The starting design was a nanobody directed at a carbohydrate-binding family 25 protein from Eubacteriales. All structures and effects on binding described here were computed, and none was measured.

Target sequence: MDIRESHPTIDMRNNYSADESAGVTVYPTPITQGEHINVIYNGLLAKSGADGIWLHYGFGPHNNWHDVKDLKMFKTGRGWEHTFQVTDPTRLNFCFKDSANNWDNNNGLNWSFEIHHGKTY

Starting nanobody: QVQLQESGGGLVQPGGSLRLSCAASGFTLSDYSNRWYRQAPGEEREFVAFISISGAYTNYADSVKGRFTISRDNGKNTLYLQMNSLKPEDTAVYFCVAQRGPFDNSWGQGTQVTVSS

Folding the sequences together gives this model.
């Protein structure tokens, strides 16, 4: 069982919380380098009946990503989700695609989170 | 160069119909997922309709479901929005969008739709 199990609407455990924007939930936030995070997607592609969704993510400036990777997400009772370790010290940036190359990039904004070097409360 | 150009907007009475067109040039529209958005004065842009790359799947905002139909003619490289049973709250500038990847977003200039008696 990973540490990213679902929680009530707001999680007050040790000052960690979920962040929800445009059909995407990220926990825990703030994101700390070296910790695992859970990303749950319920945005446009999920609502449109995609049969597979990939998290397309990278690091660095929000408009210029490096180390870009695709992670196949898992369909669960909460939506499409994936848990992964954040090892880069910069920013996490991501968007989504499905098996037919339909994309959801949040109208060009994507999703972007600062990565912190130490544990926060 | 990549362009999307909307047309077909105008003034219409409540209960009327309009068909918006979005012609793509410089690229193949069906290599992208396609959407319609709208924006009323002083408001944020609002999702209206989606059509998948294959054209087999569509999705609509609840506010337009049953009244609006998105479609695409790949032979004409053109996206459409058929708008029936129009209401004053449908008044907005309507935009088409082609999207691929994190940064590849092509927006049209928009076409005004005004629903007023």
């Amino acid at each position: 069982m990973d540490i990213r199990e679902s929680h009530p609407t707001i999680d007050m455990r040790n000052n960690y919380s979920a962040d929800e924007s445009a059909g995407v939930t990220v926990y825990p936030t703030p994101i700390t380098q070296g910790e695992h995070i859970n990303v749950i997607y319920n945005g446009l592609l999920a609502k449109s009946g995609a049969d597979g969704i990939w998290l397309h993510y990278g690091f660095g400036p929000h408009n210029n990503w490096h180390d870009v990777k695709d992670l196949k997400m898992f369909k669960t009772g909460r939506g499409w989700e994936h848990t992964f370790q954040v090892t880069d010290p910069t920013r996490l940036n991501f968007c989504f695609k499905d098996s037919a190359n339909n994309w959801d990039n949040n109208n060009g904004l994507n999703w972007s989170f600062e990565i912190h070097h130490g544990k926060t409360y | 160069q990549v362009q999307l150009q909307e047309s077909g907007g105008g003034l219409v009475q409540p209960g009327g119909s309009l068909r918006l067109s979005c012609a793509a040039s410089g690229f193949t529209l069906s290599d992208y997922s396609n959407r319609w958005y709208r924006q009323a004065p002083g408001e944020e842009r609002e999702f209206v309709a989606f059509i998948s790359i294959s054209g087999a799947y569509t999705n609509y905002a609840d506010s337009v479901k049953g009244r609006f139909t998105i479609s695409r003619d790949n032979g004409k490289n053109t996206l459409y929005l058929q708008m029936n049973s129009l209401k004053p709250e449908d008044t907005a500038v309507y935009f088409c969008v082609a999207q691929r990847g994190p940064f590849d977003n092509s927006w049209g200039q928009g076409t005004q739709v005004t629903v007023s008696s």

Residues are numbered sequentially along each chain, not by an antibody scheme. In the binder's CDR3, Pro102 nestled among target His56, Trp65, Cys95 and Trp103, while Phe103 lay against target Asn63 and Trp65. In CDR2, Phe50 spanned target Leu44, Leu45, Ser48 and Asn102. CDR1 and the framework added further contacts. Each mutant was compared with its parent, the best design up to that point.

## Gly101 to His

The backbone of binder Gly101 hydrogen-bonded to target Asn105. Its replacement with histidine was predicted to be damaging. No reliable complex emerged, so crowding or backbone strain could only be suspected.

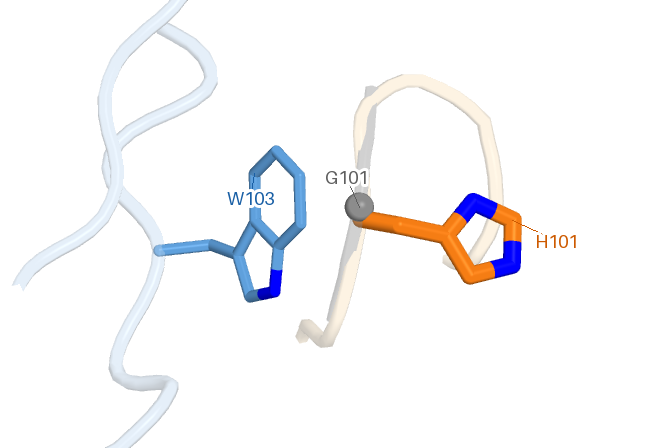
Gly101 to His beside target Trp103, with the old residue gray, the new one orange and the target blue. These views use one predicted model apiece and draw its polar contacts as dashes; the text follows the consensus of the predictions, so the two can differ.

## Ser52 to Asp

Binder Ser52, in CDR2, only grazed target Asn102. The aspartate mutant was predicted to bind much more weakly and could not be placed with confidence. A charge at this position may have been costly to shield from water.

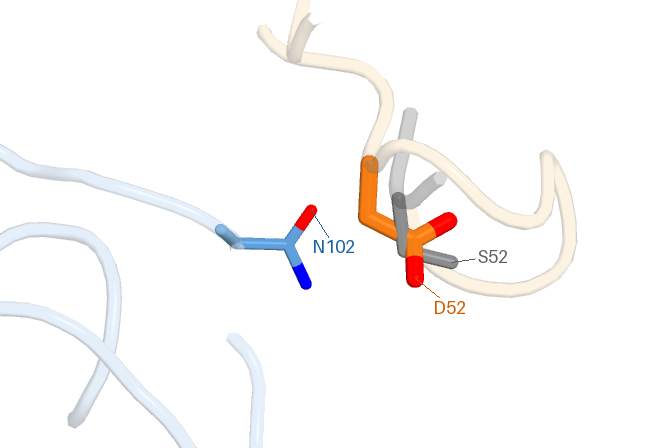
Ser52 to Asp beside target Asn102.

## Ile53 to Val

Binder Ile53 rested against target Asn101 and Asn102, with a backbone hydrogen bond to the latter. Valine was predicted to be tolerated but was not adopted. It kept these contacts, suggesting that the extra carbon mattered little, although a hydrogen bond between binder Asn105 and target Asn105 disappeared.

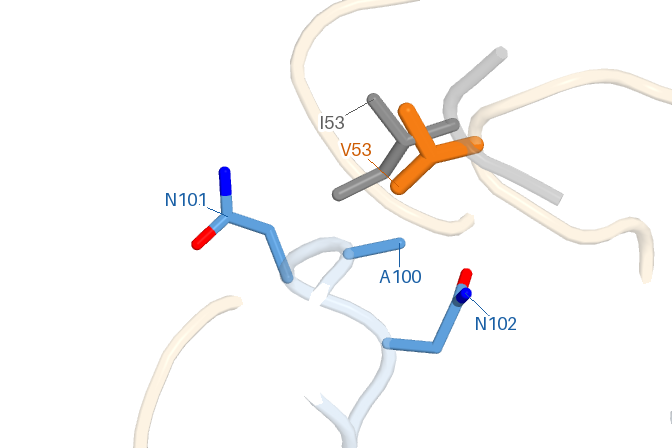
Ile53 to Val near target Ala100, Asn101 and Asn102.

## Arg35 to Leu and Gln99 to Leu

In CDR1, Arg35 touched target Leu44 and hydrogen-bonded to the backbone of target Trp103. In CDR3, Gln99 hydrogen-bonded to target Asn105. The double replacement was predicted to be advantageous, and this mutant became the parent.

Binder Leu35 made no lasting contact, whereas Leu99 lay against target Trp103 and Asn105. Binder Tyr37 lost a hydrogen bond to target Asn107, and Phe50 lost contact with target Ser48. Nonpolar packing on the tryptophan may have outweighed these losses, but neither replacement was tested alone.

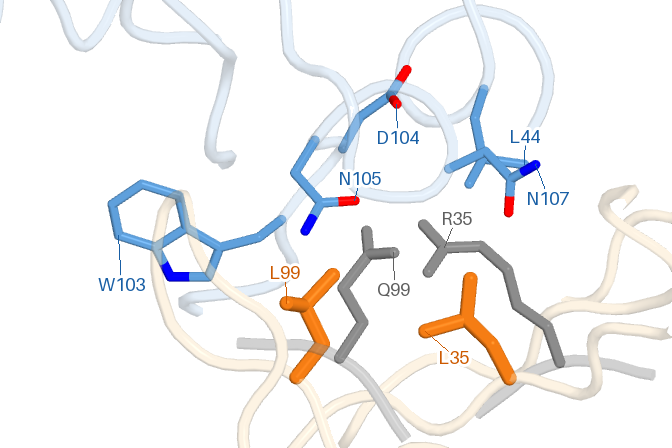
Arg35 to Leu and Gln99 to Leu near target Leu44, Trp103 and Asn105.

## Arg100 to Asn and Gly101 to Ser

Binder Arg100 leaned on target Trp103, while Gly101 now just brushed target Trp103 and Asn105. Replacing both was predicted to be severely damaging, and the binding arrangement became uncertain. Either the arginine's packing or the glycine's flexibility may have been needed.

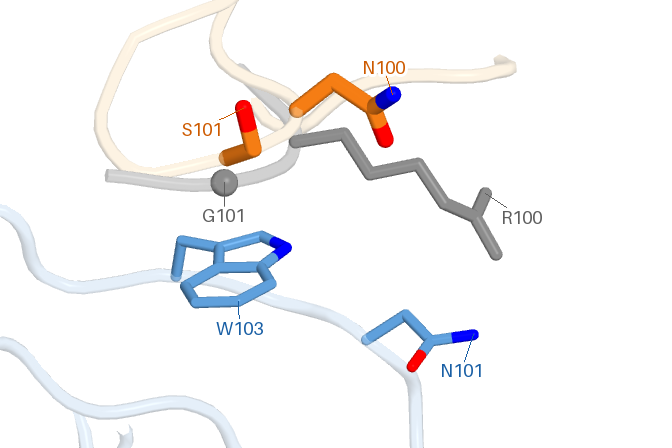
Arg100 to Asn and Gly101 to Ser near target Asn101 and Trp103.

## Tyr57 to Met

Binder Tyr57, in CDR2, contacted target Ser48. The methionine mutant was predicted to bind more tightly and became the parent. Methionine touched the same serine, so the contacts did not explain the gain, though a flexible chain may have fitted this helix end more easily than a ring.

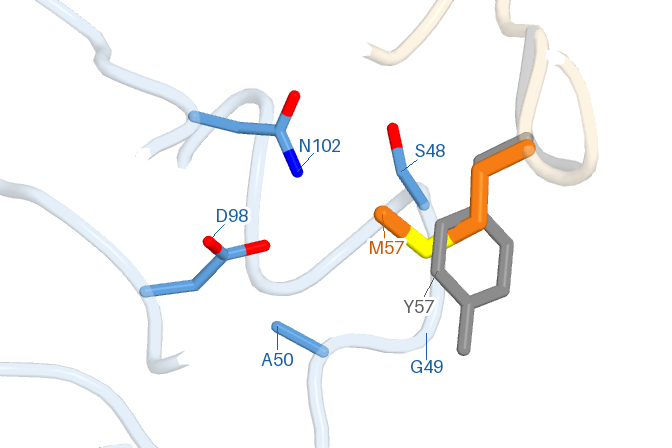
Tyr57 to Met near target Ser48, Gly49 and Ala50.

## Leu99 to Phe and Gly101 to Val

Binder Leu99 packed against target Trp103 and Asn105, which Gly101 only skimmed. Much weaker binding was predicted for this mutant. It had no dependable placement, perhaps because one or both larger side chains crowded CDR3.

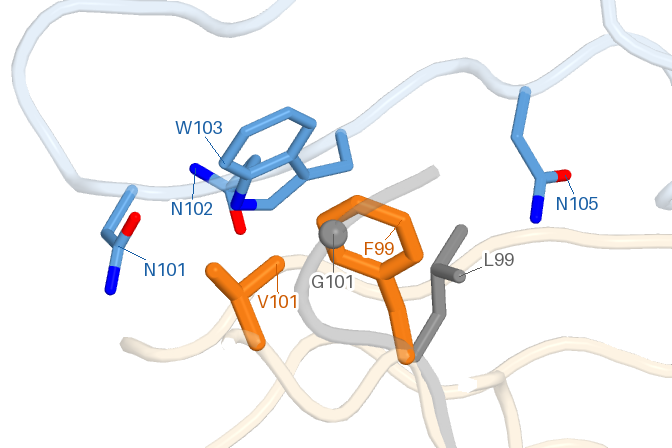
Leu99 to Phe and Gly101 to Val, superimposed on the parent's pose, near target Trp103 and Asn105.

## Ser33 to Thr and Phe50 to Val

Binder Ser33, in CDR1, touched target Asn102, and Phe50 bridged target Leu44 and Asn102. The pair of replacements was predicted to be strongly damaging. Thr33 hydrogen-bonded to target Asn102 and the Trp103 backbone, and binder Arg100 regained contact with that tryptophan, but Val50 reached only target Leu44. Losing the broad ring may have cost more than the new bonds repaid.

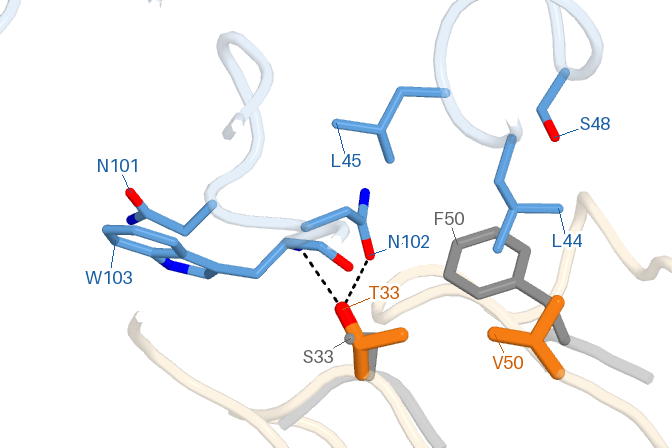
Ser33 to Thr and Phe50 to Val near target Leu44, Asn102 and Trp103.

## Ser33 to Asp and Asp104 to Asn

Binder Ser33 sat against target Asn102, and binder Asp104, in CDR3, hydrogen-bonded to target Asn105. This mutant was predicted to bind far more weakly. Without a trustworthy complex, the effects of adding one charge and removing another remained unexplained.

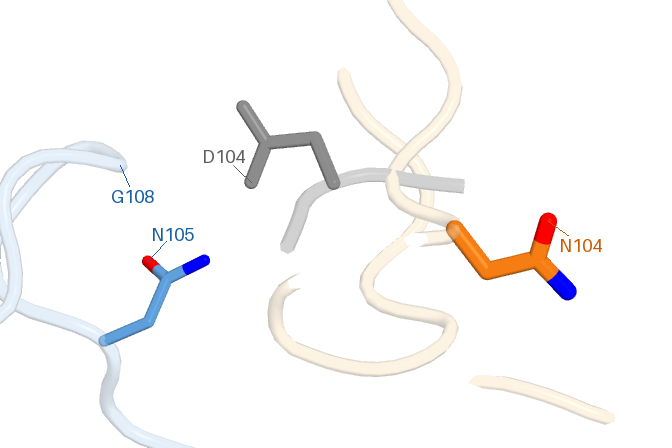
Asp104 to Asn, superimposed on the parent's pose, near target Asn105 and Gly108.

## Asn59 to Gln

Binder Asn59, in CDR2, touched target Leu44. Glutamine was predicted to be tolerated, and the parent was retained. The longer amide made the same contact and apparently added nothing.

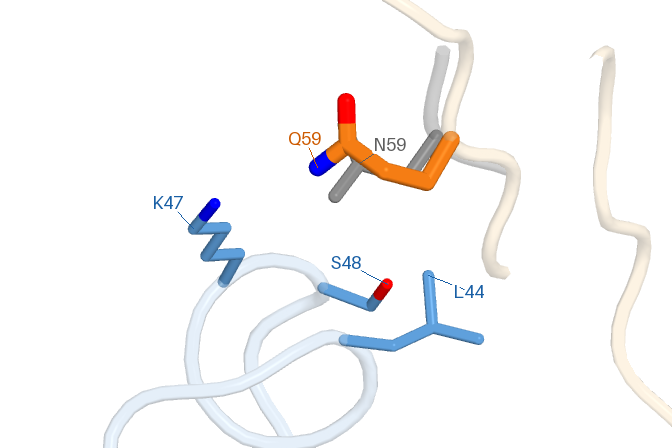
Asn59 to Gln near target Leu44, Lys47 and Ser48.

## Asn105 to Met

Binder Asn105, in CDR3, had no persistent target contact in this parent. Methionine was predicted to be advantageous and was carried forward. It reached target Asn107 and Gly108, while binder Asn59 gained contact with target Ser48. The longer, nonpolar chain probably covered loop surface that asparagine had left open.

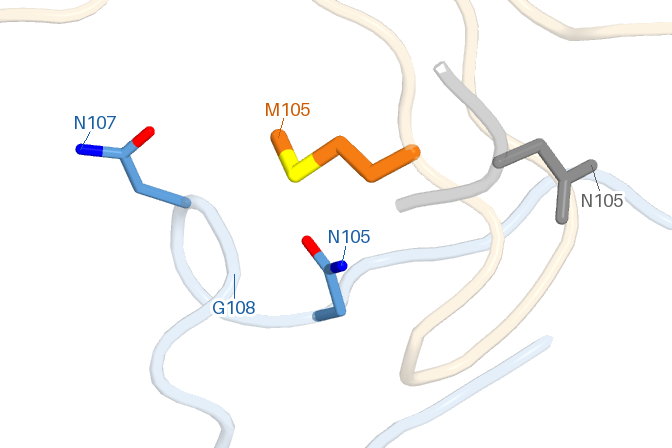
Binder Asn105 to Met near target Asn105, Asn107 and Gly108.

## Phe50 to Tyr and Phe103 to His

Binder Phe50 contacted target Leu44, Ser48 and Asn102, and Phe103 lay on target Asn63 and Trp65. The mutant was predicted to bind more weakly. Tyr50 traded packing on target Asn102 for a hydrogen bond, His103 added one to the target His62 backbone, and binder Asn59 left target Ser48. The new bonds may not have repaid the cost of burying more polar rings.

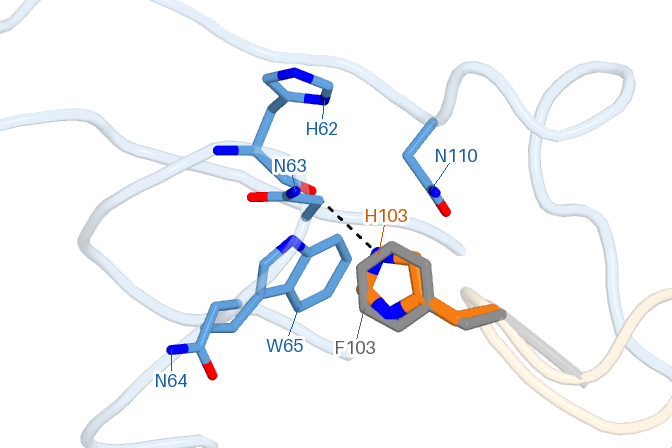
Phe103 to His near target His62, Asn63 and Trp65.

## Ser33 to Thr and Asn59 to Thr

Binder Ser33 met target Asn102, and Asn59 met target Lys47 and Ser48. Together, the threonines were predicted to be damaging. Thr33 hydrogen-bonded to the target Trp103 backbone, while Thr59 touched target Leu44 and hydrogen-bonded to Ser48. Binder Phe50 gained target Leu45, but Gly101 lost its backbone bond to target Asn105, suggesting an unfavorable shift in seating.

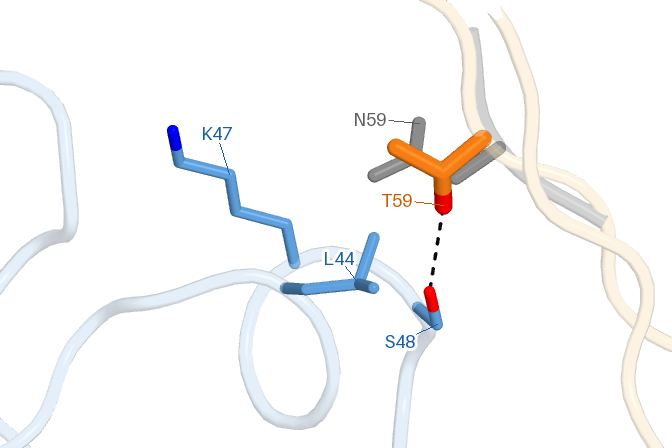
Asn59 to Thr near target Leu44, Lys47 and Ser48.

## Asn59 to Phe and Pro102 to Leu

Binder Asn59 touched target Lys47 and Ser48. Pro102 sat among target His56, Trp65, Cys95 and Trp103, its backbone hydrogen-bonded to target Asn105 and Asn110. Far weaker binding was predicted for the double mutant.

Phe59 added contact with target Leu44, but Leu102 kept only target Trp65, and the backbone bonds from binder positions 101 and 102 vanished. Although not tested alone, loss of the proline was the likelier cause, since its compact ring could both fit the pocket and shape the loop.

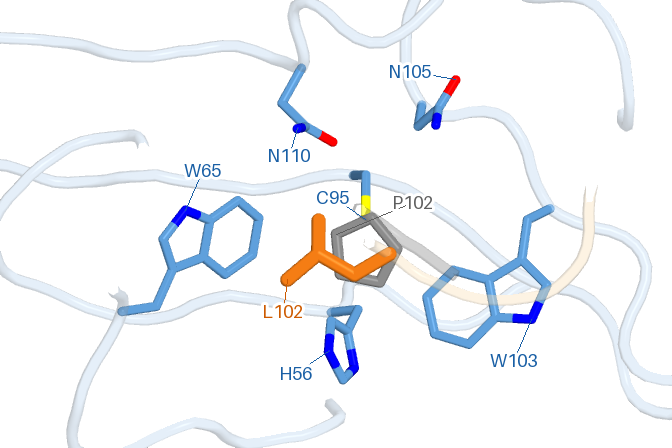
Pro102 to Leu among target His56, Trp65, Cys95 and Trp103.

## Leu99 to Arg

Binder Leu99 rested on target Trp103 and Asn105. Arginine was predicted to be tolerated, leaving the parent unchanged. It kept both contacts and hydrogen-bonded to that asparagine, while other contacts came and went, notably around target Asn107. Its hydrocarbon stem probably stood in for leucine.

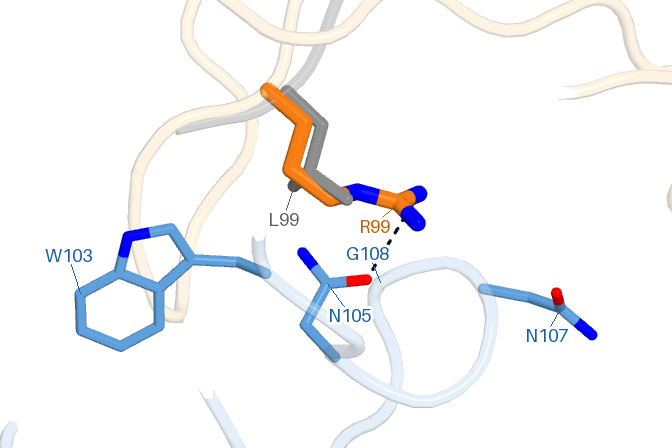
Leu99 to Arg near target Trp103, Asn105 and Asn107.

## Asn59 to Leu

Binder Asn59 lay against target Lys47 and Ser48. The leucine mutant was predicted to bind about as tightly as the parent and was not kept. Leucine touched target Leu44 and Lys47, apparently an even exchange.

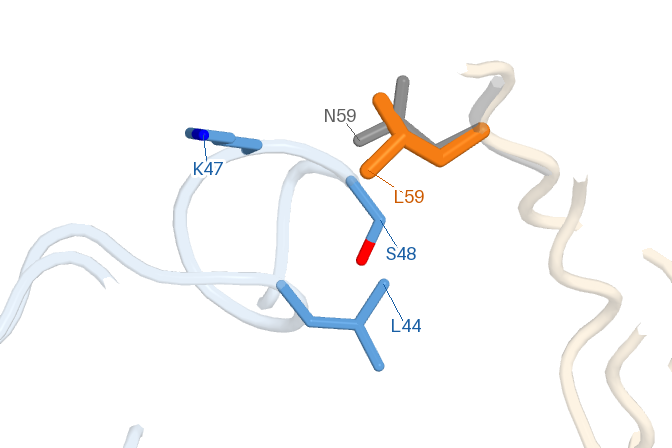
Asn59 to Leu near target Leu44, Lys47 and Ser48.

## Phe50 to Ser and Phe103 to Thr

Binder Phe50 covered target Leu44, Ser48 and Asn102, while Phe103 covered target Asn63 and Trp65. These replacements were predicted to be severely damaging. Ser50 scarcely reached target Ser48, Thr103 held no stable contact, and binder Met57 lost target Gly49. The small polar side chains presumably could not fill the space left by the rings.

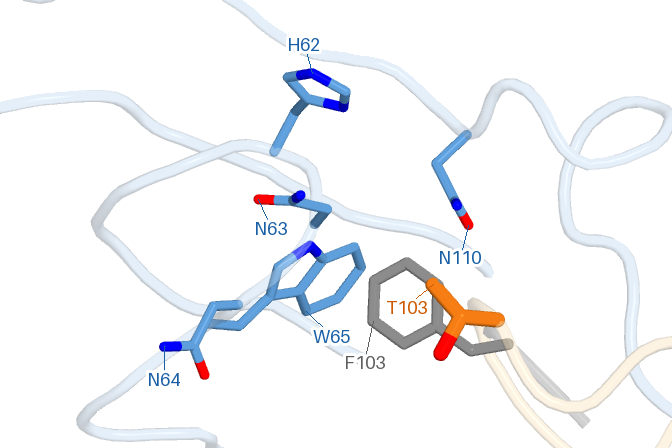
Phe103 to Thr near target Asn63 and Trp65.

## What the predictions favored

The best design carried Arg35 to Leu, Tyr57 to Met, Gln99 to Leu and Asn105 to Met. It was predicted to bind much more tightly than the starting nanobody, with a confidently modelled interface.

Final nanobody: QVQLQESGGGLVQPGGSLRLSCAASGFTLSDYSNLWYRQAPGEEREFVAFISISGAMTNYADSVKGRFTISRDNGKNTLYLQMNSLKPEDTAVYFCVALRGPFDMSWGQGTQVTVSS

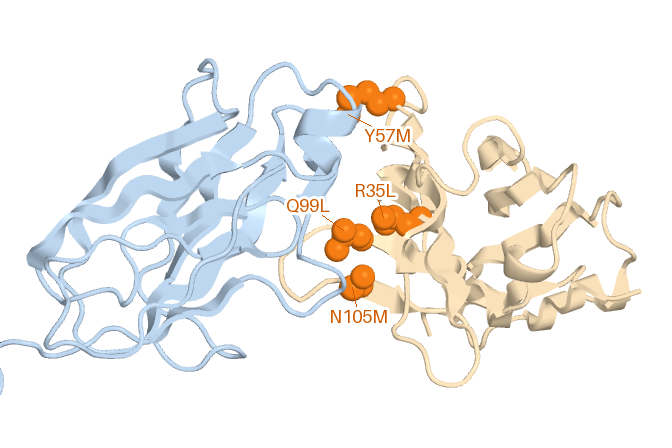
The final complex, with the target pale blue, the binder pale orange and the replaced side chains as orange spheres.

The predictions favored a binder that set Pro102 into the pocket lined by target Trp65 and Trp103, flanked by Gly101 and Phe103, with Phe50 bridging target Leu44 and Asn102. Much of this evidence came from paired replacements. Around that core, methionine suited binder positions 57 and 105. Leucines at binder positions 35 and 99 were favored as a pair, and arginine served about equally at 99. Binder position 53 accepted valine, and 59 accepted glutamine or leucine.

The predictions argued against replacing binder Gly101 or Pro102, making the two phenylalanines smaller or more polar, or putting aspartate at binder position 52. Every mutant that altered binder Ser33 also fared worse, though each carried a second replacement. Overall, they favored extending nonpolar contact around an intact core over trading that packing for additional hydrogen bonds.